User: The target is a bacterial ABM domain-containing protein: MIVRLWHGKTSTENAEAYMNYIMQTGVKDYRATPGNLNAQVWQKQEGDITHIWTVSWWVNIESIRAFAGKDYEKAKYYKEDKKYLLELEPTVQHYECFGEIR

The starting binder is an antibody Fv: VH: EVQLVESGGGLVKPGGSLRLSCAASGFTFSKYWMHWVRQTPEKRLEWVATIIPINNQKYFPDSVKGRFTISRDNAKNSLYLQMNSLRAEDTAVYYCARGFWQGDSPIAFTMDVWGQGTTVTVSS VL: DIVMTQTPLSLSVTPGQPASISCKSSQRVVNFGGYSYLNWYLQKPGQSPQLLIYYASDRFSGVPDRFSGSGSGTDFTLKISRVEAEDVGVYYCMQVRKWPFTFGGGTKVEIK

Here is the predicted structure of the unmutated complex.
Amino acid sequence: MIVRLWHGKTSTENAEAYMNYIMQTGVKDYRATPGNLNAQVWQKQEGDITHIWTVSWWVNIESIRAFAGKDYEKAKYYKEDKKYLLELEPTVQHYECFGEIR
Amino acid sequence: EVQLVESGGGLVKPGGSLRLSCAASGFTFSKYWMHWVRQTPEKRLEWVATIIPINNQKYFPDSVKGRFTISRDNAKNSLYLQMNSLRAEDTAVYYCARGFWQGDSPIAFTMDVWGQGTTVTVSS
Amino acid sequence: DIVMTQTPLSLSVTPGQPASISCKSSQRVVNFGGYSYLNWYLQKPGQSPQLLIYYASDRFSGVPDRFSGSGSGTDFTLKISRVEAEDVGVYYCMQVRKWPFTFGGGTKVEIK
Repeated sequence: MIVRLWHGKTSTENAEAYMNYIMQTGVKDYRATPGNLNAQVWQKQEGDITHIWTVSWWVNIESIRAFAGKDYEKAKYYKEDKKYLLELEPTVQHYECFGEIR
Repeated sequence: EVQLVESGGGLVKPGGSLRLSCAASGFTFSKYWMHWVRQTPEKRLEWVATIIPINNQKYFPDSVKGRFTISRDNAKNSLYLQMNSLRAEDTAVYYCARGFWQGDSPIAFTMDVWGQGTTVTVSS
Repeated sequence: DIVMTQTPLSLSVTPGQPASISCKSSQRVVNFGGYSYLNWYLQKPGQSPQLLIYYASDRFSGVPDRFSGSGSGTDFTLKISRVEAEDVGVYYCMQVRKWPFTFGGGTKVEIK
């Protein structure tokens, strides 16, 4: 089982609007992709900056490729991500995950 | 040789229940995504259910969600479809199908082996 | 749901002549890498479906090279360069990009 972890930063003022946007774009598409097991959004406010993570669980790397394409370690962005994000990180992290998901 | 053999089809009245079985042989059953697909009398193909090896997670279209349950028994190399609250529109030939592997990369939502099918008729 | 539309509904082909089948999806069935999650199946008379093409253009093992798939995004084509008697049956496209998986309505190919 593989975890895909994407990180981004928004202004705290825009965090709610961006949360709604990613729920309708990236999270929706993760959950619709065959081989996706789950997807969550984590956030942490640090003053005027809010950190946001999309955390997704996948059967294997091939399932991630069904979403991200062959170059799956490269971050994928939707049209309006750049209106919210203070920076566009070029890559996402992948981890082997051990233990059961309930 | 890879084989899938469905059984348990028959005539059932609306509102009734039926359990289909699929016996698998010739491959390591526990590693594969398994699917049910039905073919209506009009010859339309409809995806019905998928079960994946990890956590036996299950997927259904809205048309059968809540009425049908998919399960597997890896010790018996068997796949099952429990169909409840059957309706006339569930009348079809039901196929069991195996997810495809390309070398070490499972293309598990592509179905490379299909059974012969079992007929379910829902009629008064 | 992604609706898959096949045309024509049926085809009568003289043996040895080409055939072409169209499949259109109501949404894109392509990943970010440009790979299309579209399969083609053939159901011969009295048989269960068999896999011909996956990823829109990749032939499954044992499928003759007279079968070719092409297209991207929403528009897909299956071509048979020289139709043979054994190619008779109903051809179905299927998207596997997103739940729920959906099939086209089928295209019947006959020899005239």

How does it sit on the target?

Reply: All structures and outcomes here are computed, not measured. H: and L: mark the binder's heavy and light chains, unprefixed residues are the target's, and numbering is sequential along each chain.

H:Trp33, H:Phe109, L:Trp99 and L:Phe101 gather around Pro34 in a target loop. CDR-L1 lies along the helical stretch from Arg65 to Ala68, CDR-L3 forms a salt bridge with Asp29, and CDR-H2 reaches Asn36, Leu37 and Val59. This is the working design until a variant outranks it.

User: In CDR-L1, L:Phe32 rests against Phe67, Ala68, Lys76 and Tyr78, and shares a backbone hydrogen bond with Phe67. What does L:Phe32Leu do?

Reply: Predicted affinity decreases, and the model cannot place the binder reliably. Leucine is hydrophobic too, but probably cannot match a flat ring among these aromatic neighbours.

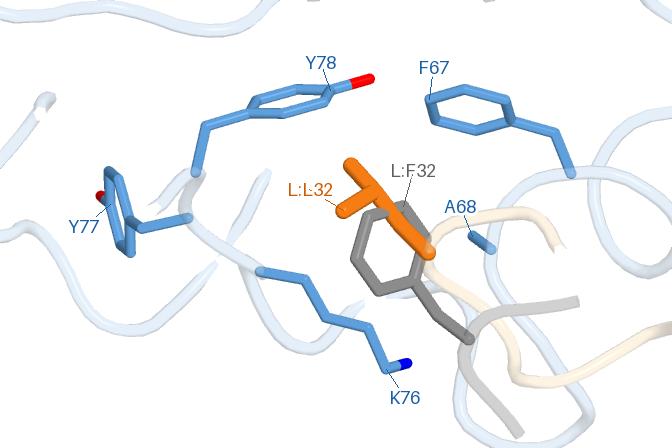
L:Phe32Leu beside Phe67 and Tyr78, with the old side chain gray, the new one orange and target residues blue. These views use one predicted model apiece and draw its polar contacts as dashes; the text follows the consensus of the predictions, so the two can differ.

User: What about L:Phe32Tyr, facing the same residues?

Reply: It is a poorer predicted binder, with an uncertain placement. The ring remains, so the added hydroxyl may lack room or a polar partner.

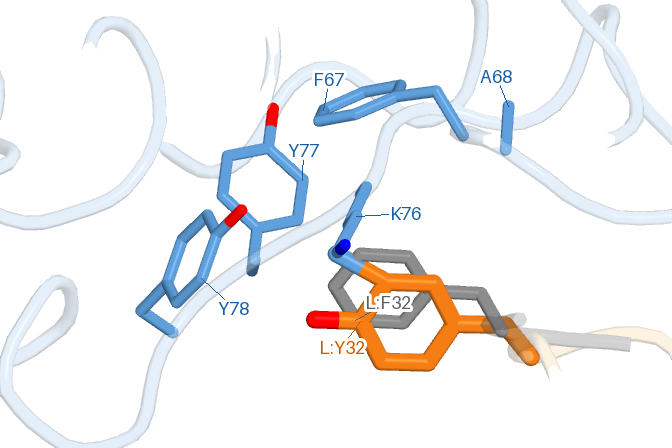
L:Phe32Tyr with target Phe67, Lys76 and Tyr78.

User: L:Trp99 in CDR-L3 lies against Ala32 and Pro34, its backbone hydrogen-bonded to that of Ala32. How does L:Trp99Gly fare?

Reply: By the model, this variant is less likely to bind. No dependable complex emerges. Glycine removes the indole and loosens the backbone, which could cost both the packing and the hydrogen bond.

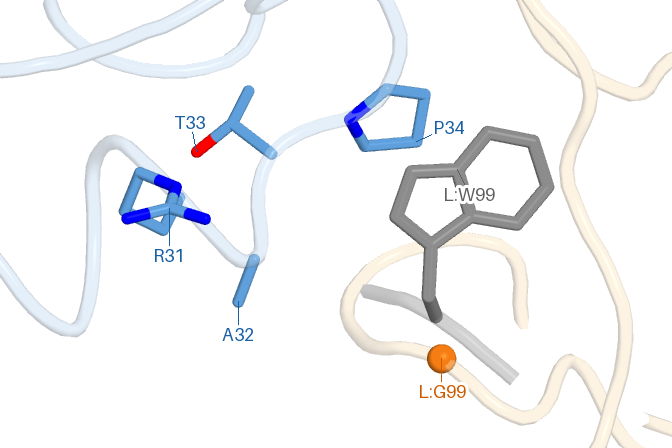
L:Trp99Gly laid onto the working design's pose, near target Ala32 and Pro34.

User: H:Trp33 in CDR-H1 covers Pro34 and Gly35. What happens with H:Trp33Ile?

Reply: The variant is inferior by the score, and its position is unresolved. Proline and glycine offer a surface suited to a broad ring, which a short, branched isoleucine probably covers poorly.

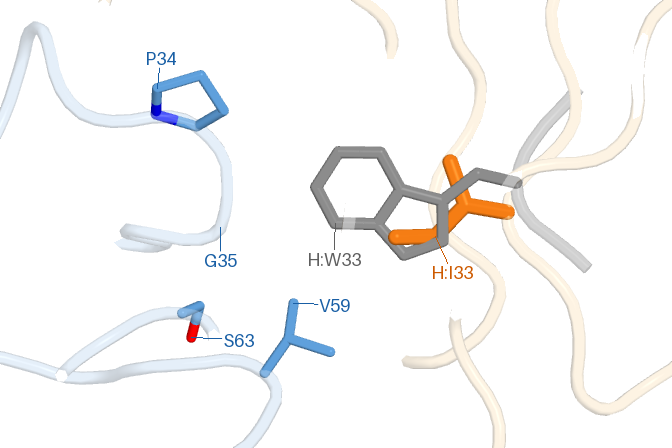
H:Trp33Ile beside target Pro34 and Gly35.

User: And L:Phe32Gly, at the ring that meets Phe67, Ala68, Lys76 and Tyr78?

Reply: Predicted affinity decreases, with no trustworthy pose to inspect. Glycine could in principle still make the backbone hydrogen bond, which suggests the side chain itself matters.

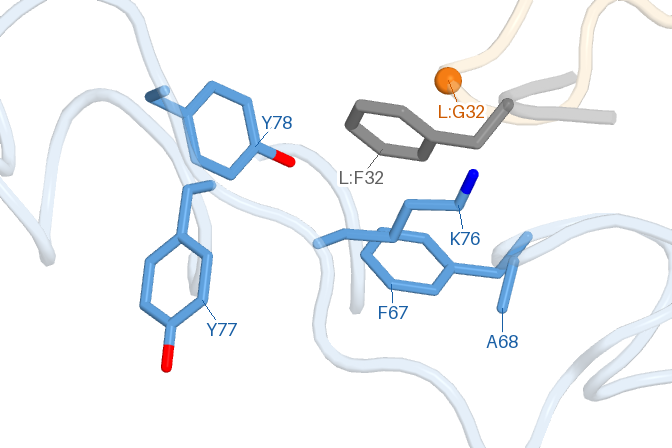
L:Phe32Gly with target Phe67, Ala68 and Tyr78.

User: L:Trp99Tyr changes the ring that meets Ala32 and Pro34. What is the result?

Reply: It gives a poorer predicted binder, so the start remains the working design. The docking is uncertain, but with both tyrosine and glycine falling short, the site seems to favor the indole's size and shape.

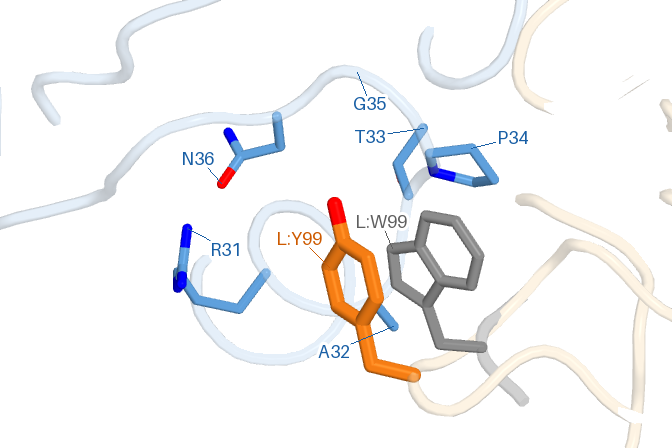
L:Trp99Tyr along the target stretch from Arg31 to Asn36.

User: In CDR-H2, H:Ile54 touches Val59 and H:Gln57 touches Leu37. What does H:Ile54Leu/H:Gln57Arg do?

Reply: Predicted affinity increases greatly, and this becomes the working design. H:Leu54 reaches both Leu37 and Val59, while H:Arg57 lies against Leu37 and hydrogen-bonds to its backbone. Elsewhere, L:Asn31 gains contact with Phe67 and L:Arg97 forms a salt bridge with Asp29, though H:Tyr59 loses its bond to the Asn36 backbone and L:Trp99 its packing against Ala32.

A closer fit around Leu37 is a plausible reason, but neither change can be credited alone.

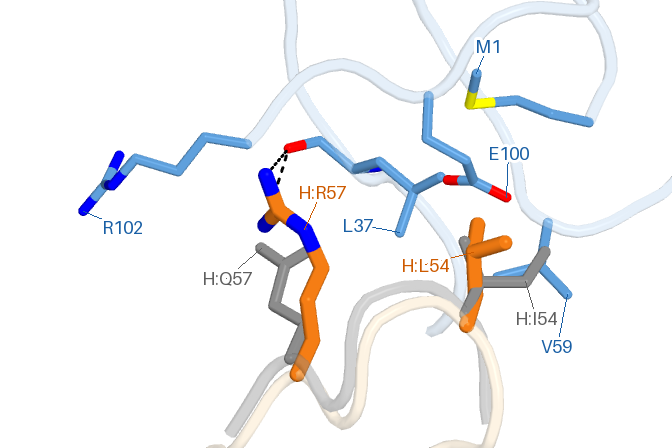
H:Ile54Leu/H:Gln57Arg near target Met1, Leu37 and Val59.

User: L:Tyr37 in CDR-L1 sits against Ala66. How about L:Tyr37Leu?

Reply: Predicted binding is about the same, and the change is not kept. Leucine still meets Ala66, although L:Arg97 loses its hydrogen bond to that residue's backbone. An aliphatic side chain apparently suffices against this small methyl group.

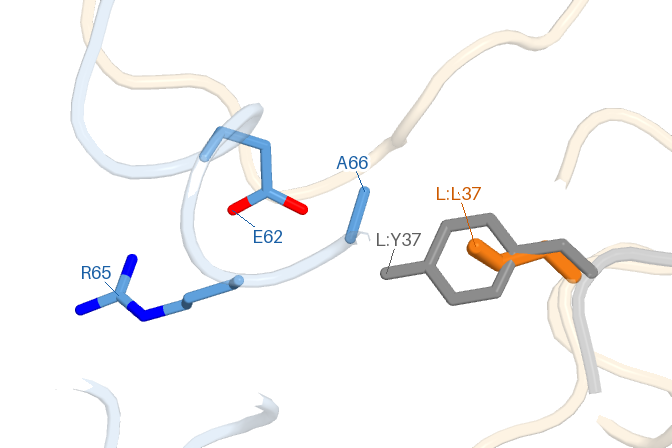
L:Tyr37Leu with target Glu62, Arg65 and Ala66.

User: H:Gln102 in CDR-H3 has no consistent contact with the target. What comes of H:Gln102Tyr?

Reply: The variant is a better predicted binder and becomes the working design. The tyrosine leans on Val59, and its backbone hydrogen-bonds to Asn60. It may extend the hydrophobic patch that H:Leu54 already covers.

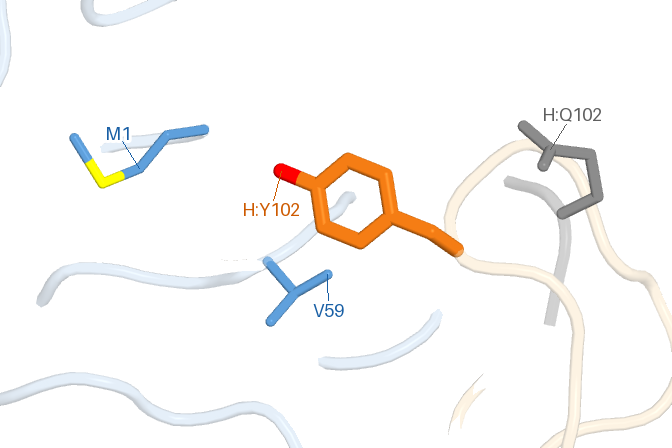
H:Gln102Tyr near target Met1 and Val59, with the previous binder laid onto the new pose.

User: H:Tyr102Glu/L:Lys98Tyr replaces that tyrosine at Val59 and Asn60, along with a CDR-L3 lysine that pairs with Asp29 and touches Ala32. How does it compare?

Reply: It is roughly level by the score, so the working design stays. H:Glu102 only grazes Asn60, and L:Tyr98 keeps the Ala32 contact without the salt bridge. The contacts do not explain why these losses cost so little, and the two changes may offset each other.

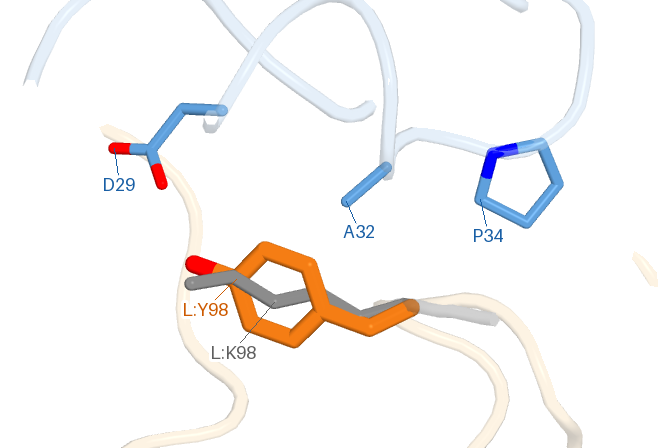
The L:Lys98Tyr change beside target Asp29, Ala32 and Pro34.

User: What does L:Phe32Ile do where the phenylalanine meets Phe67, Ala68, Lys76 and Tyr78?

Reply: The model finds it far less likely to bind and settles on no reliable arrangement. Isoleucine lacks the ring and branches close to the backbone. Together with leucine, tyrosine and glycine, it points to a site closely fitted to phenylalanine.

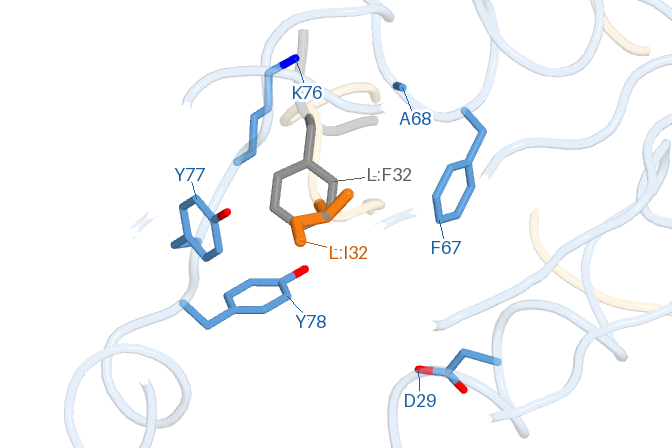
L:Phe32Ile among target Phe67, Ala68, Lys76 and Tyr78.

User: Its neighbour L:Asn31 hydrogen-bonds to the Arg65 backbone and touches Ala66 and Phe67. What about L:Asn31Lys?

Reply: Predicted affinity decreases sharply. Lysine merely brushes Asp29, Ala66, Phe67, Gly69 and Tyr78, and L:Phe32 loses its backbone bond to Phe67. New contacts from H:Phe109 to Ser63 and L:Tyr35 to Lys70 do not compensate, nor does a hydrogen bond from L:Tyr37 to the Ala66 backbone. The short asparagine probably holds CDR-L1 in register in a way the long lysine cannot.

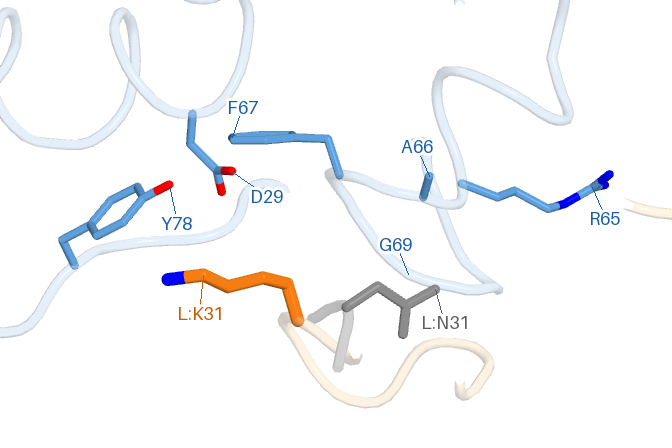
L:Asn31Lys with target Arg65, Ala66 and Phe67.

User: In the working design, H:Tyr59 of CDR-H2 only skims Asn36 and Leu37. How does H:Tyr59Ile fare?

Reply: It is about as likely to bind, by the model, and is not carried forward. Isoleucine makes no lasting contact, while L:Trp99 regains its packing against Ala32. The tyrosine seems to contribute little.

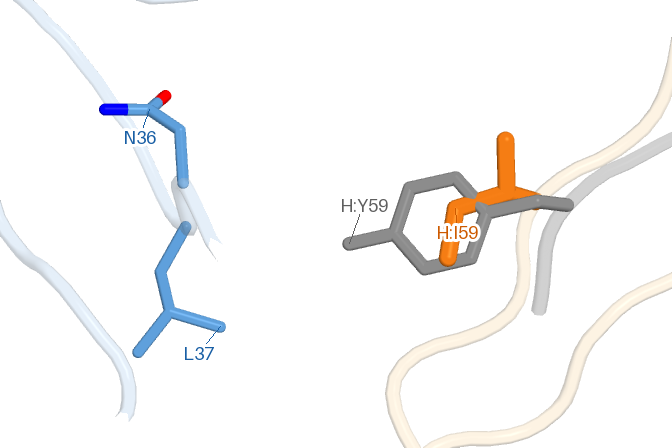
H:Tyr59Ile near target Asn36 and Leu37.

User: L:Tyr35 in CDR-L1 has no stable contact with the target. What follows from L:Tyr35Asp?

Reply: This variant is superior by the score and becomes the working design. Aspartate makes only a glancing contact with Gly69, which does not explain the gain. Its negative charge might suit the nearby Lys70, but no salt bridge is predicted.

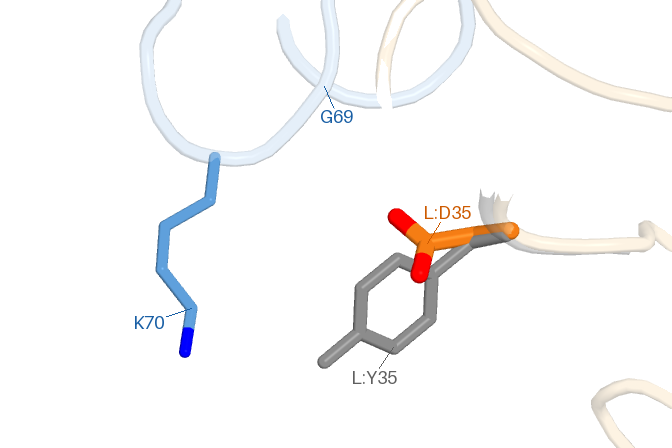
L:Tyr35Asp beside target Gly69 and Lys70.

User: H:Tyr59 now hydrogen-bonds to the Asn36 backbone again. What does H:Tyr59Thr do?

Reply: Predicted affinity is essentially unchanged, and tyrosine stays. Threonine has no regular contact with the target, so that hydrogen bond appears dispensable.

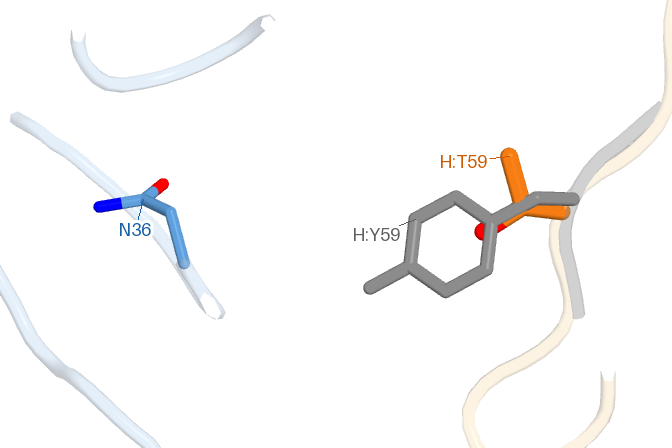
H:Tyr59Thr near target Asn36.

User: H:Tyr59Asp/L:Gly33Leu changes the same Asn36 partner, plus a CDR-L1 glycine that lightly touches Ala68 and Gly69. What is the outcome?

Reply: It is a much poorer predicted binder, and the model cannot dock it with confidence. Leucine may crowd the target or distort the loop beside L:Phe32. H:Tyr59 tolerates isoleucine and threonine, but aspartate adds a charge, so either change or both could be responsible.

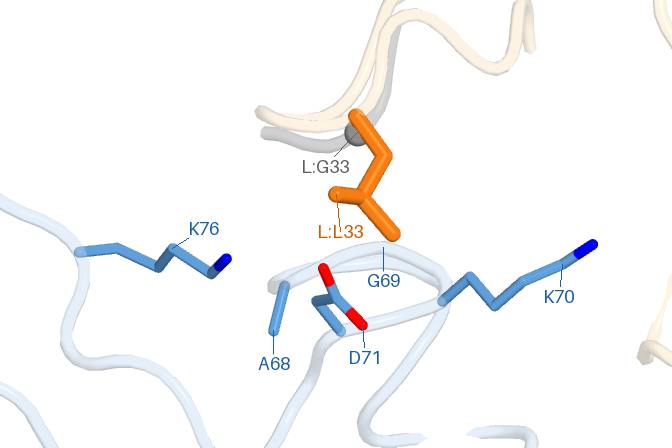
L:Gly33Leu laid onto the working design's pose, near target Ala68, Gly69 and Lys70.

User: Which design ranks highest overall?

Reply: The one carrying H:Ile54Leu/H:Gln57Arg/H:Gln102Tyr/L:Tyr35Asp: VH: EVQLVESGGGLVKPGGSLRLSCAASGFTFSKYWMHWVRQTPEKRLEWVATIIPLNNRKYFPDSVKGRFTISRDNAKNSLYLQMNSLRAEDTAVYYCARGFWYGDSPIAFTMDVWGQGTTVTVSS VL: DIVMTQTPLSLSVTPGQPASISCKSSQRVVNFGGDSYLNWYLQKPGQSPQLLIYYASDRFSGVPDRFSGSGSGTDFTLKISRVEAEDVGVYYCMQVRKWPFTFGGGTKVEIK

It is a far better predicted binder than the start, with a confidently modelled interface. In this complex H:Leu54 also reaches Met1, and H:Trp101, rather than H:Tyr102, lies against Val59 and Asn60. The tyrosine may therefore help partly by shaping its loop.

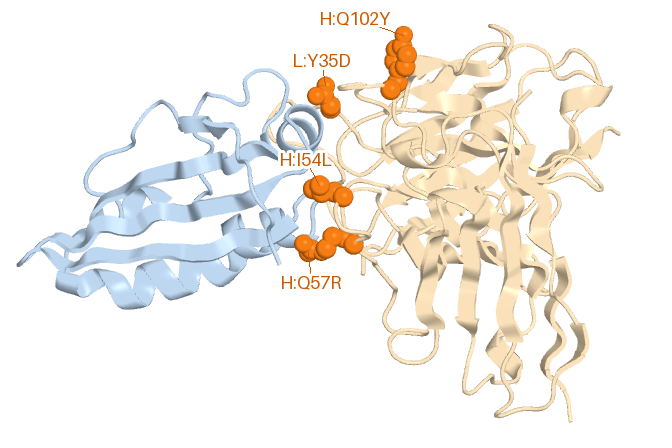
The whole final complex, with the target pale blue, the binder pale orange and side chains that differ from the start as orange spheres.

User: What does this target want from a binder?

Reply: The predictions favor particular aromatic shapes: H:Trp33 and L:Trp99 around Pro34, and L:Phe32 against Phe67 and Tyr78. Next to that phenylalanine, they favor the short, polar L:Asn31 bonded to the target backbone. They also prefer H:Leu54 and H:Arg57 together at the Leu37 and Val59 patch, H:Tyr102 over glutamine, and L:Asp35 over tyrosine at the rim.

There is more latitude at H:Tyr59 and L:Tyr37, where the smaller uncharged replacements leave predicted binding about level. The model disfavors shrinking either of those tryptophans, replacing L:Phe32 even with tyrosine, putting lysine in place of L:Asn31, and combining H:Asp59 with L:Leu33.